# Study Guide: Binding the S1 Motif Domain of Exoribonuclease 2

The target is the S1 motif domain of exoribonuclease 2 from Xenorhabdus bovienii, and the binder is a nanobody. Residues are numbered sequentially along each chain shown.

Target sequence: DKTFSAEIVDITRGGLRIRLVDNGAIAFVPGSFLHAVRDELQCSQETGSVLIKGEAVHRLNDIINVRIEEVRMETRNIVARPV

Starting binder sequence: EVQLVESGGGLVQTGGSLRLSCTASGSMSNFFVMGWYRQVPGTQYELVAGISDKGKTKYEDSVKGRFTISRDNAKNTLYLQMNSLKPEDTGMYYCAGDDVPRMDDSWGQGTQVTVSS

Predicted complex (target, then binder):
Amino acid sequence: DKTFSAEIVDITRGGLRIRLVDNGAIAFVPGSFLHAVRDELQCSQETGSVLIKGEAVHRLNDIINVRIEEVRMETRNIVARPV
Amino acid sequence: EVQLVESGGGLVQTGGSLRLSCTASGSMSNFFVMGWYRQVPGTQYELVAGISDKGKTKYEDSVKGRFTISRDNAKNTLYLQMNSLKPEDTGMYYCAGDDVPRMDDSWGQGTQVTVSS
Repeated sequence: DKTFSAEIVDITRGGLRIRLVDNGAIAFVPGSFLHAVRDELQCSQETGSVLIKGEAVHRLNDIINVRIEEVRMETRNIVARPV
Repeated sequence: EVQLVESGGGLVQTGGSLRLSCTASGSMSNFFVMGWYRQVPGTQYELVAGISDKGKTKYEDSVKGRFTISRDNAKNTLYLQMNSLKPEDTGMYYCAGDDVPRMDDSWGQGTQVTVSS
């Protein structure tokens, strides 16, 4: 139960919105979990891509592996991090 | 959408201090990580300090020991205490956070800090 496959279903300036393959749950991957140096990270909604130092590392509809970082029961939000 | 509004910027002499405030229009529990960023026009945003929802802090090397990030959950306010200010600290300072319900970031409009020689 530690690692999940997820589809990137949206890319926003703040990170990724993903759908877990096994159960359809929607989760958020904050940009800070994608790259430690914020200035080098560009989450481009216009092109559907995540760029690190100008190089695309993720694209819309990619399947990635994640771990659940936090489930916020109060707001029913899931925060995940790439593995 | 929770809105972030910065205040407390201004003109200060080298060696002086300023305290920046960032007030959230809603609960700060919406945010996973919050931080202060600064920018001189025409440059990239530089992370100055960050604080997690559990209180863990991170500082850019050039401000360690001089700046302190903190939060007051009762007032829904994030602070940046800036001491021993230097001219290179001059810039527009922005409050930003990982808005978890919105699955996106939120940024304020910025507050100017100018440090004179």

Both the structures and the outcomes below are computed predictions, not laboratory measurements.

## Mutant 1: D104E

Problem: Asp104 sits in CDR3 of the binder. What happens when the substitution D104E lengthens this acid while keeping its charge?

Solution: The mutant is predicted to bind far more weakly, so the starting design remains the working design. Asp104 hydrogen-bonds to target Thr12, packs against it, and uses its side chain to reach the backbone of target Gly14. With Glu104, the model finds no reliable placement for the binder. The extra length is probably too much for this close-fitting spot.

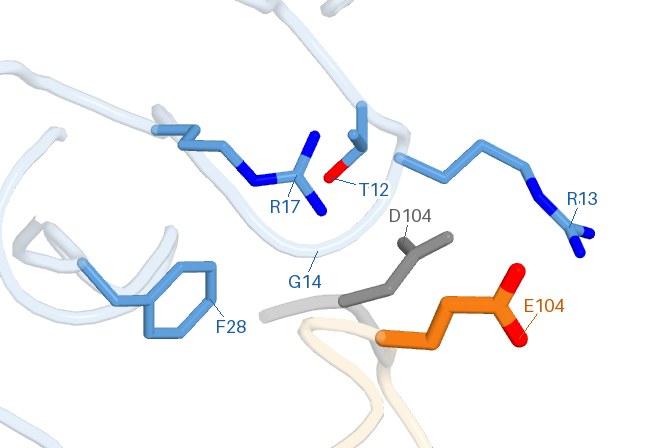
Close-up of D104E, with the old side chain in gray, the new one in orange and target residues Thr12, Arg13, Gly14, Arg17 and Phe28 in blue. In every panel, a dashed line is a polar contact in that particular model; the text goes by what most predictions agree on, which may be fewer bonds.

## Mutant 2: D98E and P101A

Problem: Two CDR3 substitutions arrive together, D98E and P101A. Does the pair help or hurt?

Solution: The pair is expected to help, and it becomes the working design. Asp98 only packs against target Pro30. Glu98 keeps that contact and adds hydrogen bonds to both the side chain and backbone of target Ser32, perhaps because it reaches further. Residue 101 lies at the edge of target Asn77 before and after, while Tyr45 loses its backbone hydrogen bond to target Asp39. The contacts point towards Glu98, but the two substitutions are not tested apart.

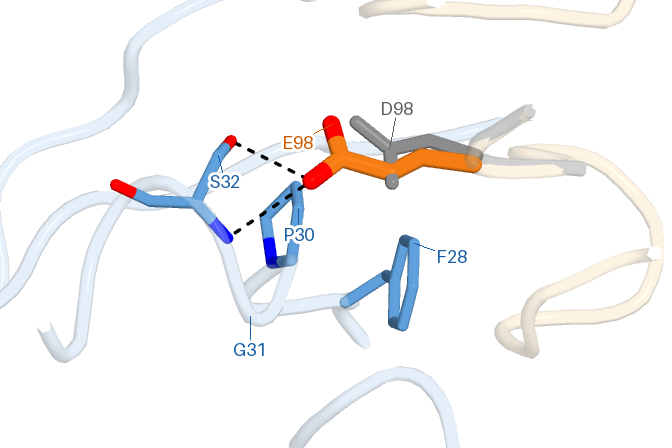
Close-up of D98E beside target residues Phe28, Pro30, Gly31 and Ser32.

## Mutant 3: D105E

Problem: CDR3 residue Asp105 becomes a longer acid through D105E. Does length matter here as it does at position 104?

Solution: This time the longer acid is predicted to bind more tightly, and D105E is carried forward. Asp105 packs on target Arg13 and Gly14 and forms a salt bridge with Arg13. Glu105 keeps all of this and adds a salt bridge with target Arg38. The likely benefit is one negative charge serving two positive partners.

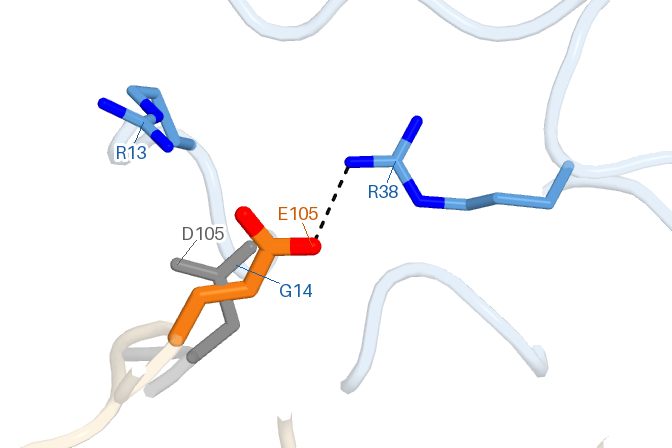
Close-up of D105E with target residues Arg13, Gly14 and Arg38.

## Mutant 4: S29A and E98N

Problem: S29A trims a CDR1 side chain, while E98N replaces the CDR3 acid with a shorter, neutral residue. How does the mutant fare?

Solution: It is predicted to bind far more weakly, and the working design stands. Ser29 contacts target Arg72 through its backbone, which alanine also has. Glu98 holds target Ser32 and packs on Pro30, and Asn98 may be too short to do the same. The modelled complex is no longer trustworthy, however, and the two effects cannot be separated.

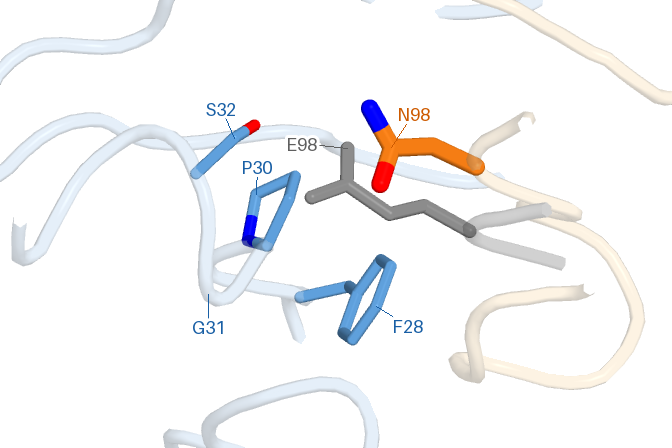
Close-up of E98N with target residues Phe28, Pro30, Gly31 and Ser32.

## Mutant 5: D99K and R102A

Problem: In CDR3, D99K reverses a charge and R102A removes a long, charged side chain. What is the combined effect?

Solution: The mutant is expected to hurt badly, and it is set aside. Asp99 only grazes target Phe28, and Arg102 hydrogen-bonds to target Arg17 through its backbone rather than its side chain. Neither contact explains so large a loss, and the model offers no dependable pose to inspect.

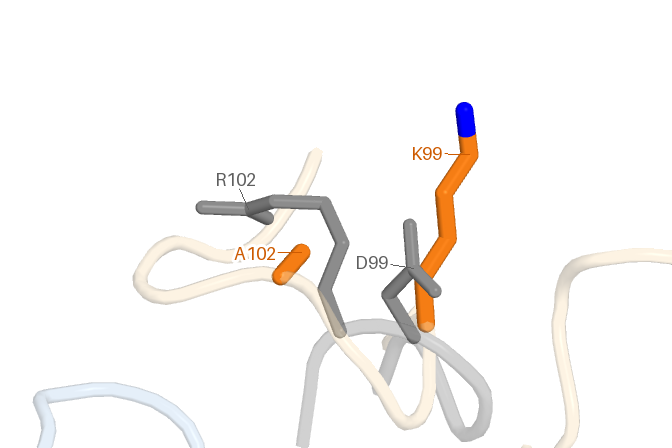
Close-up of R102A and D99K, where no target residue is close enough to be drawn.

## Mutant 6: F31Y and D104F

Problem: F31Y adds a hydroxyl group in CDR1, and D104F puts an aromatic ring in place of a CDR3 acid. Is this an improvement?

Solution: No; binding is predicted to be much weaker, and the working design is unchanged. Phe31 has only a marginal contact with target Arg72. Asp104 has more to lose: its hydrogen bonds to target Thr12 and the backbone of Gly14 are ones a phenylalanine side chain cannot make. That is a plausible cause, though F31Y is not tested alone.

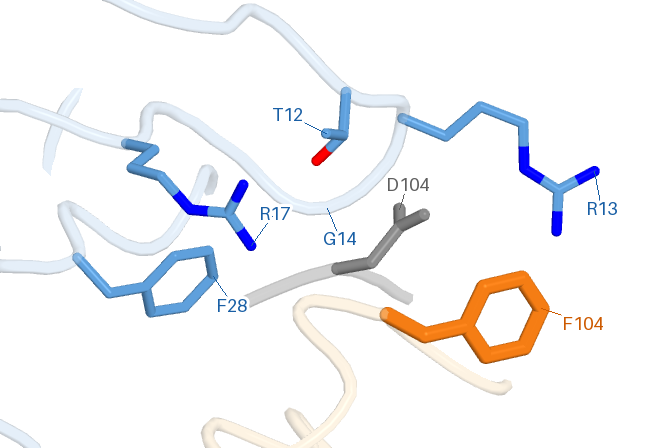
Close-up of D104F with target residues Thr12, Arg13, Gly14, Arg17 and Phe28.

## Mutant 7: F32L and D104E

Problem: F32L swaps an aromatic CDR1 residue for an aliphatic one, and D104E returns in CDR3. Can the pair succeed?

Solution: The pair is predicted to bind far more weakly and is not kept. Phe32 packs on target Pro30, Phe33 and Val79, but no confident arrangement survives to show what Leu32 does. Since D104E alone is just as damaging in the starting design, it may account for this result, leaving F32L unjudged.

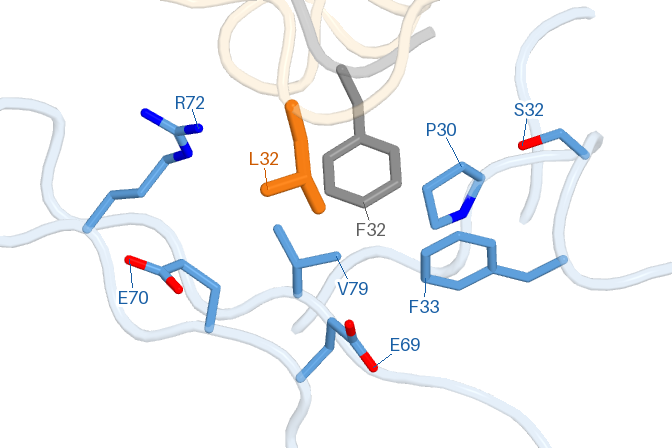
Close-up of F32L with target residues Pro30, Ser32, Phe33, Glu69, Glu70, Arg72 and Val79.

## Mutant 8: F32R and V100S

Problem: Two hydrophobic residues turn polar, F32R in CDR1 and V100S in CDR3. Does the surface accept them?

Solution: The mutant is predicted to bind more weakly, so the working design stays. Phe32 leaves target Pro30 and Phe33, and Arg32 packs on Arg72 and Val79 instead. Val100 gives up packing on target Asn77 and Val79 for a Ser100 hydrogen bond to Asn77. New contacts at target Asp39 and Ala27 do not make up the difference. Placing Arg32 against another arginine is probably unfavorable, though V100S may contribute.

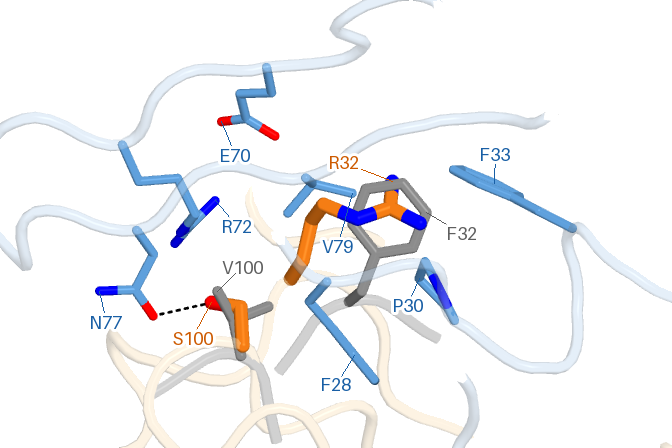
Close-up of F32R and V100S with target residues Phe28, Pro30, Phe33, Glu70, Arg72, Asn77 and Val79.

## Mutant 9: D53S and D99I

Problem: D53S removes a charge from CDR2, and D99I removes another from CDR3. Does losing two acids help?

Solution: It is expected to hurt severely, and neither substitution is retained. Asp53 sits near target Glu70, a like charge, so its removal might look harmless; Asp99 merely brushes target Phe28. The contacts do not explain the collapse of the predicted pose.

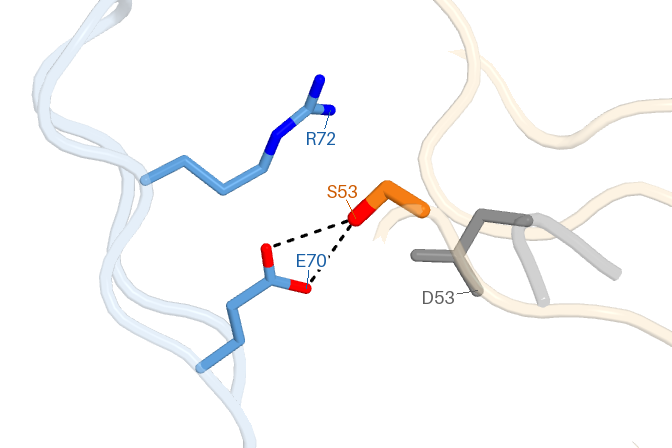
Close-up of D53S with target residues Glu70 and Arg72.

## Mutant 10: M28L, F32I, V33F and G55L

Problem: M28L, F32I and V33F reshape CDR1, while G55L adds bulk in CDR2. What do four hydrophobic substitutions do together?

Solution: Together they are predicted to bind more tightly, and all four join the working design. Ile32 keeps the packing on target Pro30 and Phe33 but gives up Val79; Phe33 of the binder still packs on target Ser32. Elsewhere, Tyr37 gains a hydrogen bond to target Arg38, Glu98 gains one to the backbone of Gly31, and Glu105 stops packing on Gly14. Residues 28 and 55 have no steady target contact, and no single substitution can claim the gain.

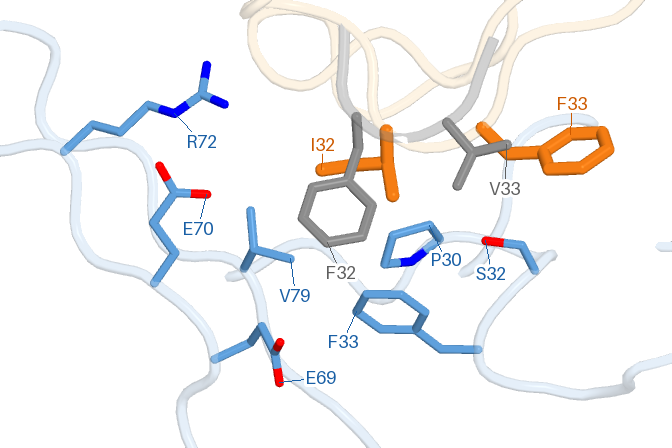
Close-up of F32I and V33F with target residues Pro30, Ser32, Phe33, Glu69, Glu70, Arg72 and Val79.

## Mutant 11: E105D

Problem: E105D restores the shorter acid in CDR3. Does the new background still care?

Solution: The predicted binding is essentially unchanged, and the working design keeps Glu105. Asp105 loses the salt bridges with target Arg13 and Arg38 but packs on both Arg13 and Gly14. Perhaps a nearby negative charge is enough here, even without close pairing.

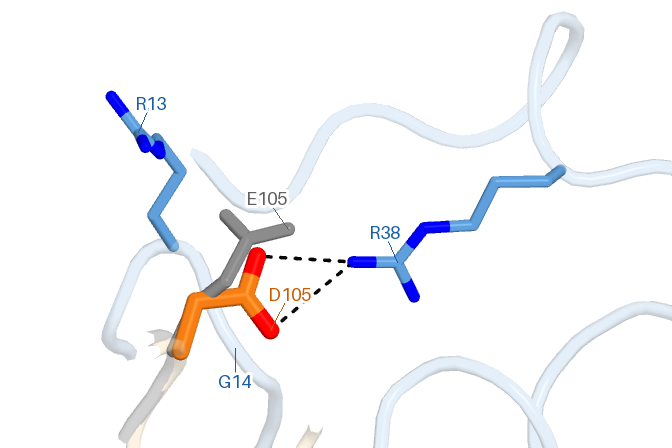
Close-up of E105D with target residues Arg13, Gly14 and Arg38.

## Mutant 12: N30D, I32F, L55G and R102I

Problem: N30D and I32F alter CDR1, L55G alters CDR2 and R102I alters CDR3. Two of them, I32F and L55G, undo earlier changes. Where does this lead?

Solution: It leads to much weaker predicted binding, and the mutant is dropped. Yet Asp30 gains a salt bridge with target Arg72, Phe32 regains Val79, and Ile102 keeps the backbone hydrogen bond to Arg17. Met103 also gains packing on target Ala27, while Leu47 loses its backbone hydrogen bond to Asp39. These contacts do not account for so large a drop.

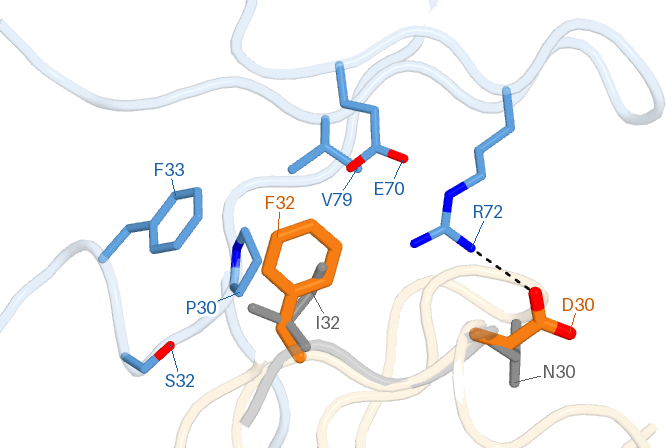
Close-up of I32F and N30D with target residues Pro30, Ser32, Phe33, Glu70, Arg72 and Val79.

## Mutant 13: N30S and D99S

Problem: N30S in CDR1 and D99S in CDR3 each install a small polar residue. Is the exchange neutral?

Solution: It is not: the mutant is predicted to bind more weakly, and the working design holds. Residue 30 stays at the fringe of target Arg72 and residue 99 at the fringe of Phe28, while Glu105 even gains packing on Gly14. The cause is not visible in the contacts.

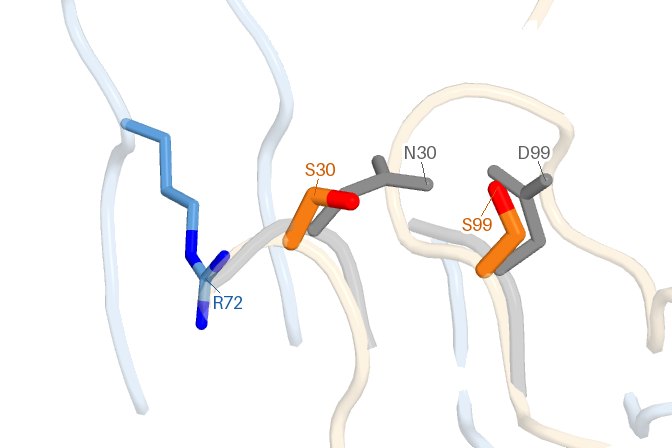
Close-up of N30S and D99S with target residue Arg72.

## Mutant 14: E98R

Problem: E98R reverses the charge at a CDR3 position, with nothing else altered. Is the acid needed?

Solution: It appears to be, since the mutant is predicted to bind far more weakly and is rejected. Glu98 packs on target Pro30 and Ser32 and hydrogen-bonds to Ser32 and to the backbone of Gly31. With Arg98, the model cannot settle on a pose. A bulkier side chain of opposite charge is probably a poor replacement.

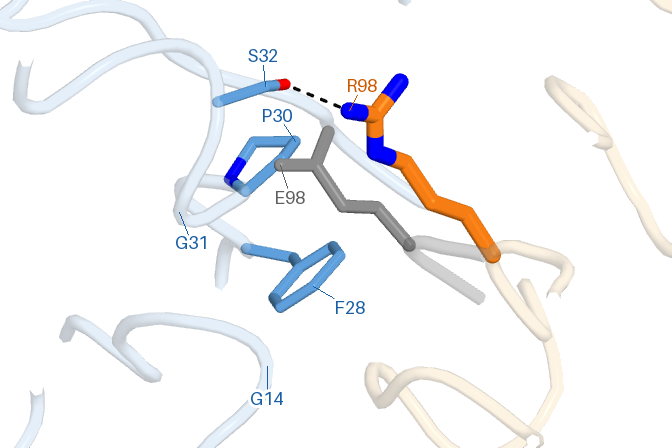
Close-up of E98R with target residues Gly14, Phe28, Pro30, Gly31 and Ser32.

## Mutant 15: R102Q and E105Q

Problem: R102Q and E105Q both neutralize charges in CDR3. Can polarity stand in for charge?

Solution: The mutant is expected to hurt badly, leaving the working design in place. Gln102 keeps the backbone hydrogen bond to target Arg17. Gln105 still packs on Arg13 but has no salt bridge with Arg13 or Arg38, and Tyr37 loses its hydrogen bond to Arg38. Losing the negative charge beside two arginines is a likely factor, as Asp105, which keeps it, is tolerated. R102Q may also matter.

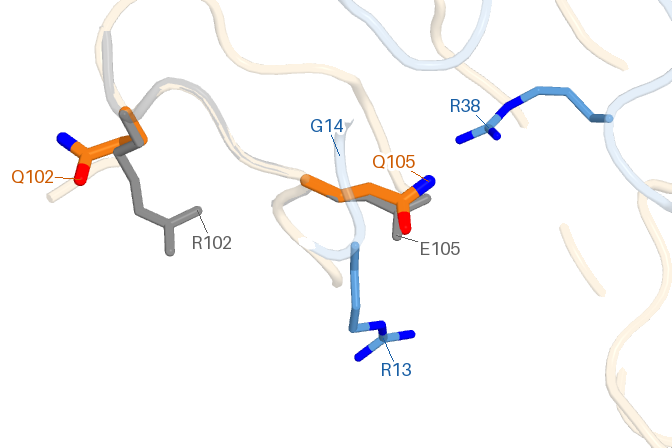
Close-up of E105Q and R102Q with target residues Arg13, Gly14 and Arg38.

## Mutant 16: M103I

Problem: M103I trades one hydrophobic CDR3 residue for another. Is hydrophobicity enough?

Solution: Apparently not: predicted binding is far weaker, and Met103 stays. Its side chain packs on target Arg17, Ile26 and Phe28, while its backbone hydrogen-bonds to Thr12 and Arg17. Ile103 yields no confident pose, perhaps because its shorter, branched shape fills the site poorly.

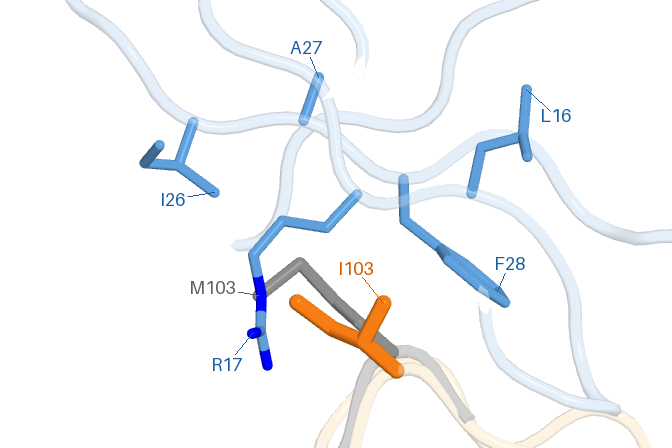
Close-up of M103I with target residues Leu16, Arg17, Ile26, Ala27 and Phe28.

## Mutant 17: K54E, E98Q, A101S and E105I

Problem: K54E changes CDR2, while E98Q, A101S and E105I change CDR3. How does the combination perform?

Solution: It is predicted to bind far more weakly and is discarded. Lys54 has no steady contact and Ala101 only a faint one with target Asn77. Glu98 and Glu105 carry much more, and both lose their negative charge, a probable weakness. Without a reliable pose, the blame cannot be divided.

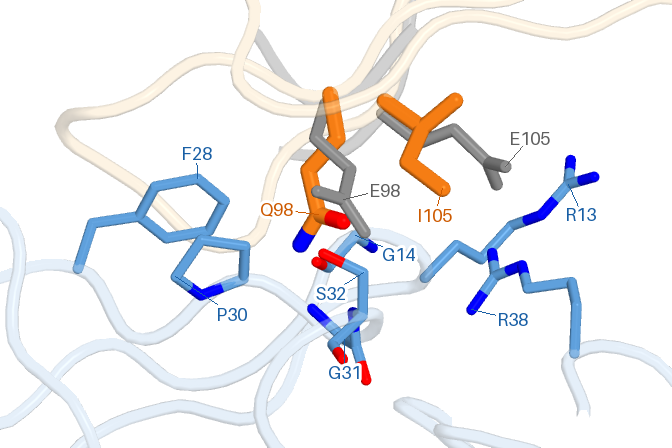
Close-up of E98Q and E105I, with the variant laid onto the earlier design's pose, and target residues Arg13, Gly14, Phe28, Pro30, Gly31, Ser32 and Arg38.

## Mutant 18: D99E and D104S

Problem: D99E lengthens one CDR3 acid, and D104S replaces another with a small neutral residue. Does the interface hold?

Solution: The model suggests not; binding is expected to be far weaker, and the working design is unchanged. Asp99 barely meets target Phe28, whereas Asp104 bonds to Thr12 and the Gly14 backbone. Ser104 is shorter and uncharged, so it may not replace those contacts, though D99E is not ruled out.

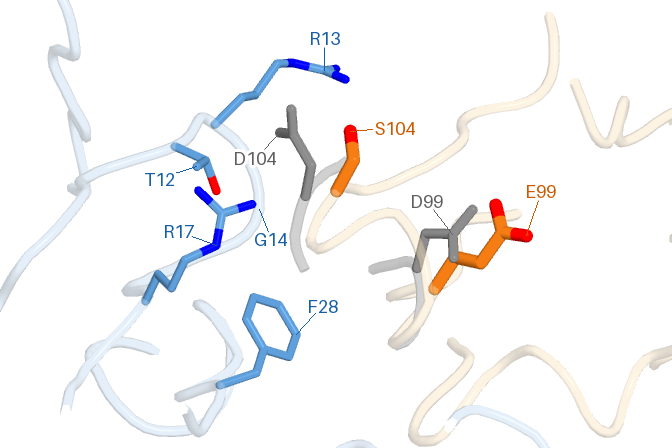
Close-up of D104S and D99E with target residues Thr12, Arg13, Gly14, Arg17 and Phe28.

## The Final Design

The best design is the one reached at mutant 10. It combines M28L, F32I, V33F, G55L, D98E, P101A and D105E, and is predicted to bind far more tightly than the starting design.

Final binder sequence: EVQLVESGGGLVQTGGSLRLSCTASGSLSNFIFMGWYRQVPGTQYELVAGISDKLKTKYEDSVKGRFTISRDNAKNTLYLQMNSLKPEDTGMYYCAGEDVARMDESWGQGTQVTVSS

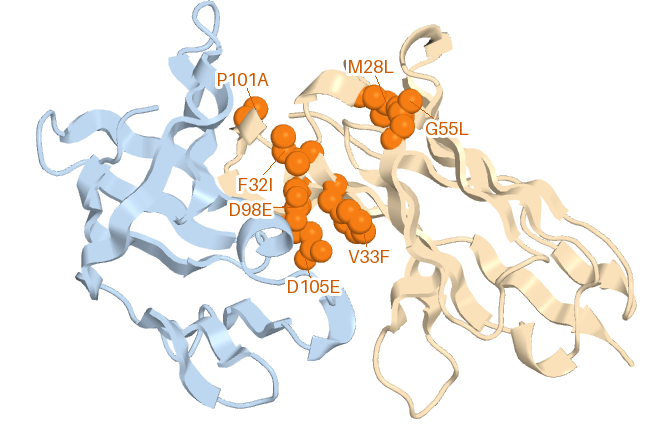
The whole final complex, with the target in pale blue, the binder in pale orange and the side chains that differ from the start as orange spheres.

## What This Target Wants from a Binder

The predictions favor a CDR3 that carries most of the interface. Position 98 wants Glu, to reach target Ser32 and Gly31; Arg fails alone, and Asn and Gln appear only in failing combinations. Position 104 wants Asp exactly: Glu fails alone, while Phe and Ser fail in company. Position 103 favors the long, flexible Met over Ile. Position 105 wants an acid near target Arg13 and Arg38, with Glu or Asp serving about equally in the final background.

In CDR1, position 32 suits a hydrophobic residue, Phe or Ile, against target Pro30 and Phe33. Arg there, like Ser in place of Val100, is best avoided, though the two are tested only together.

Caution also favors keeping Asp99 and Arg102. Every mutant that changes either one is predicted to be weaker, but always alongside other substitutions, and the contacts do not show why.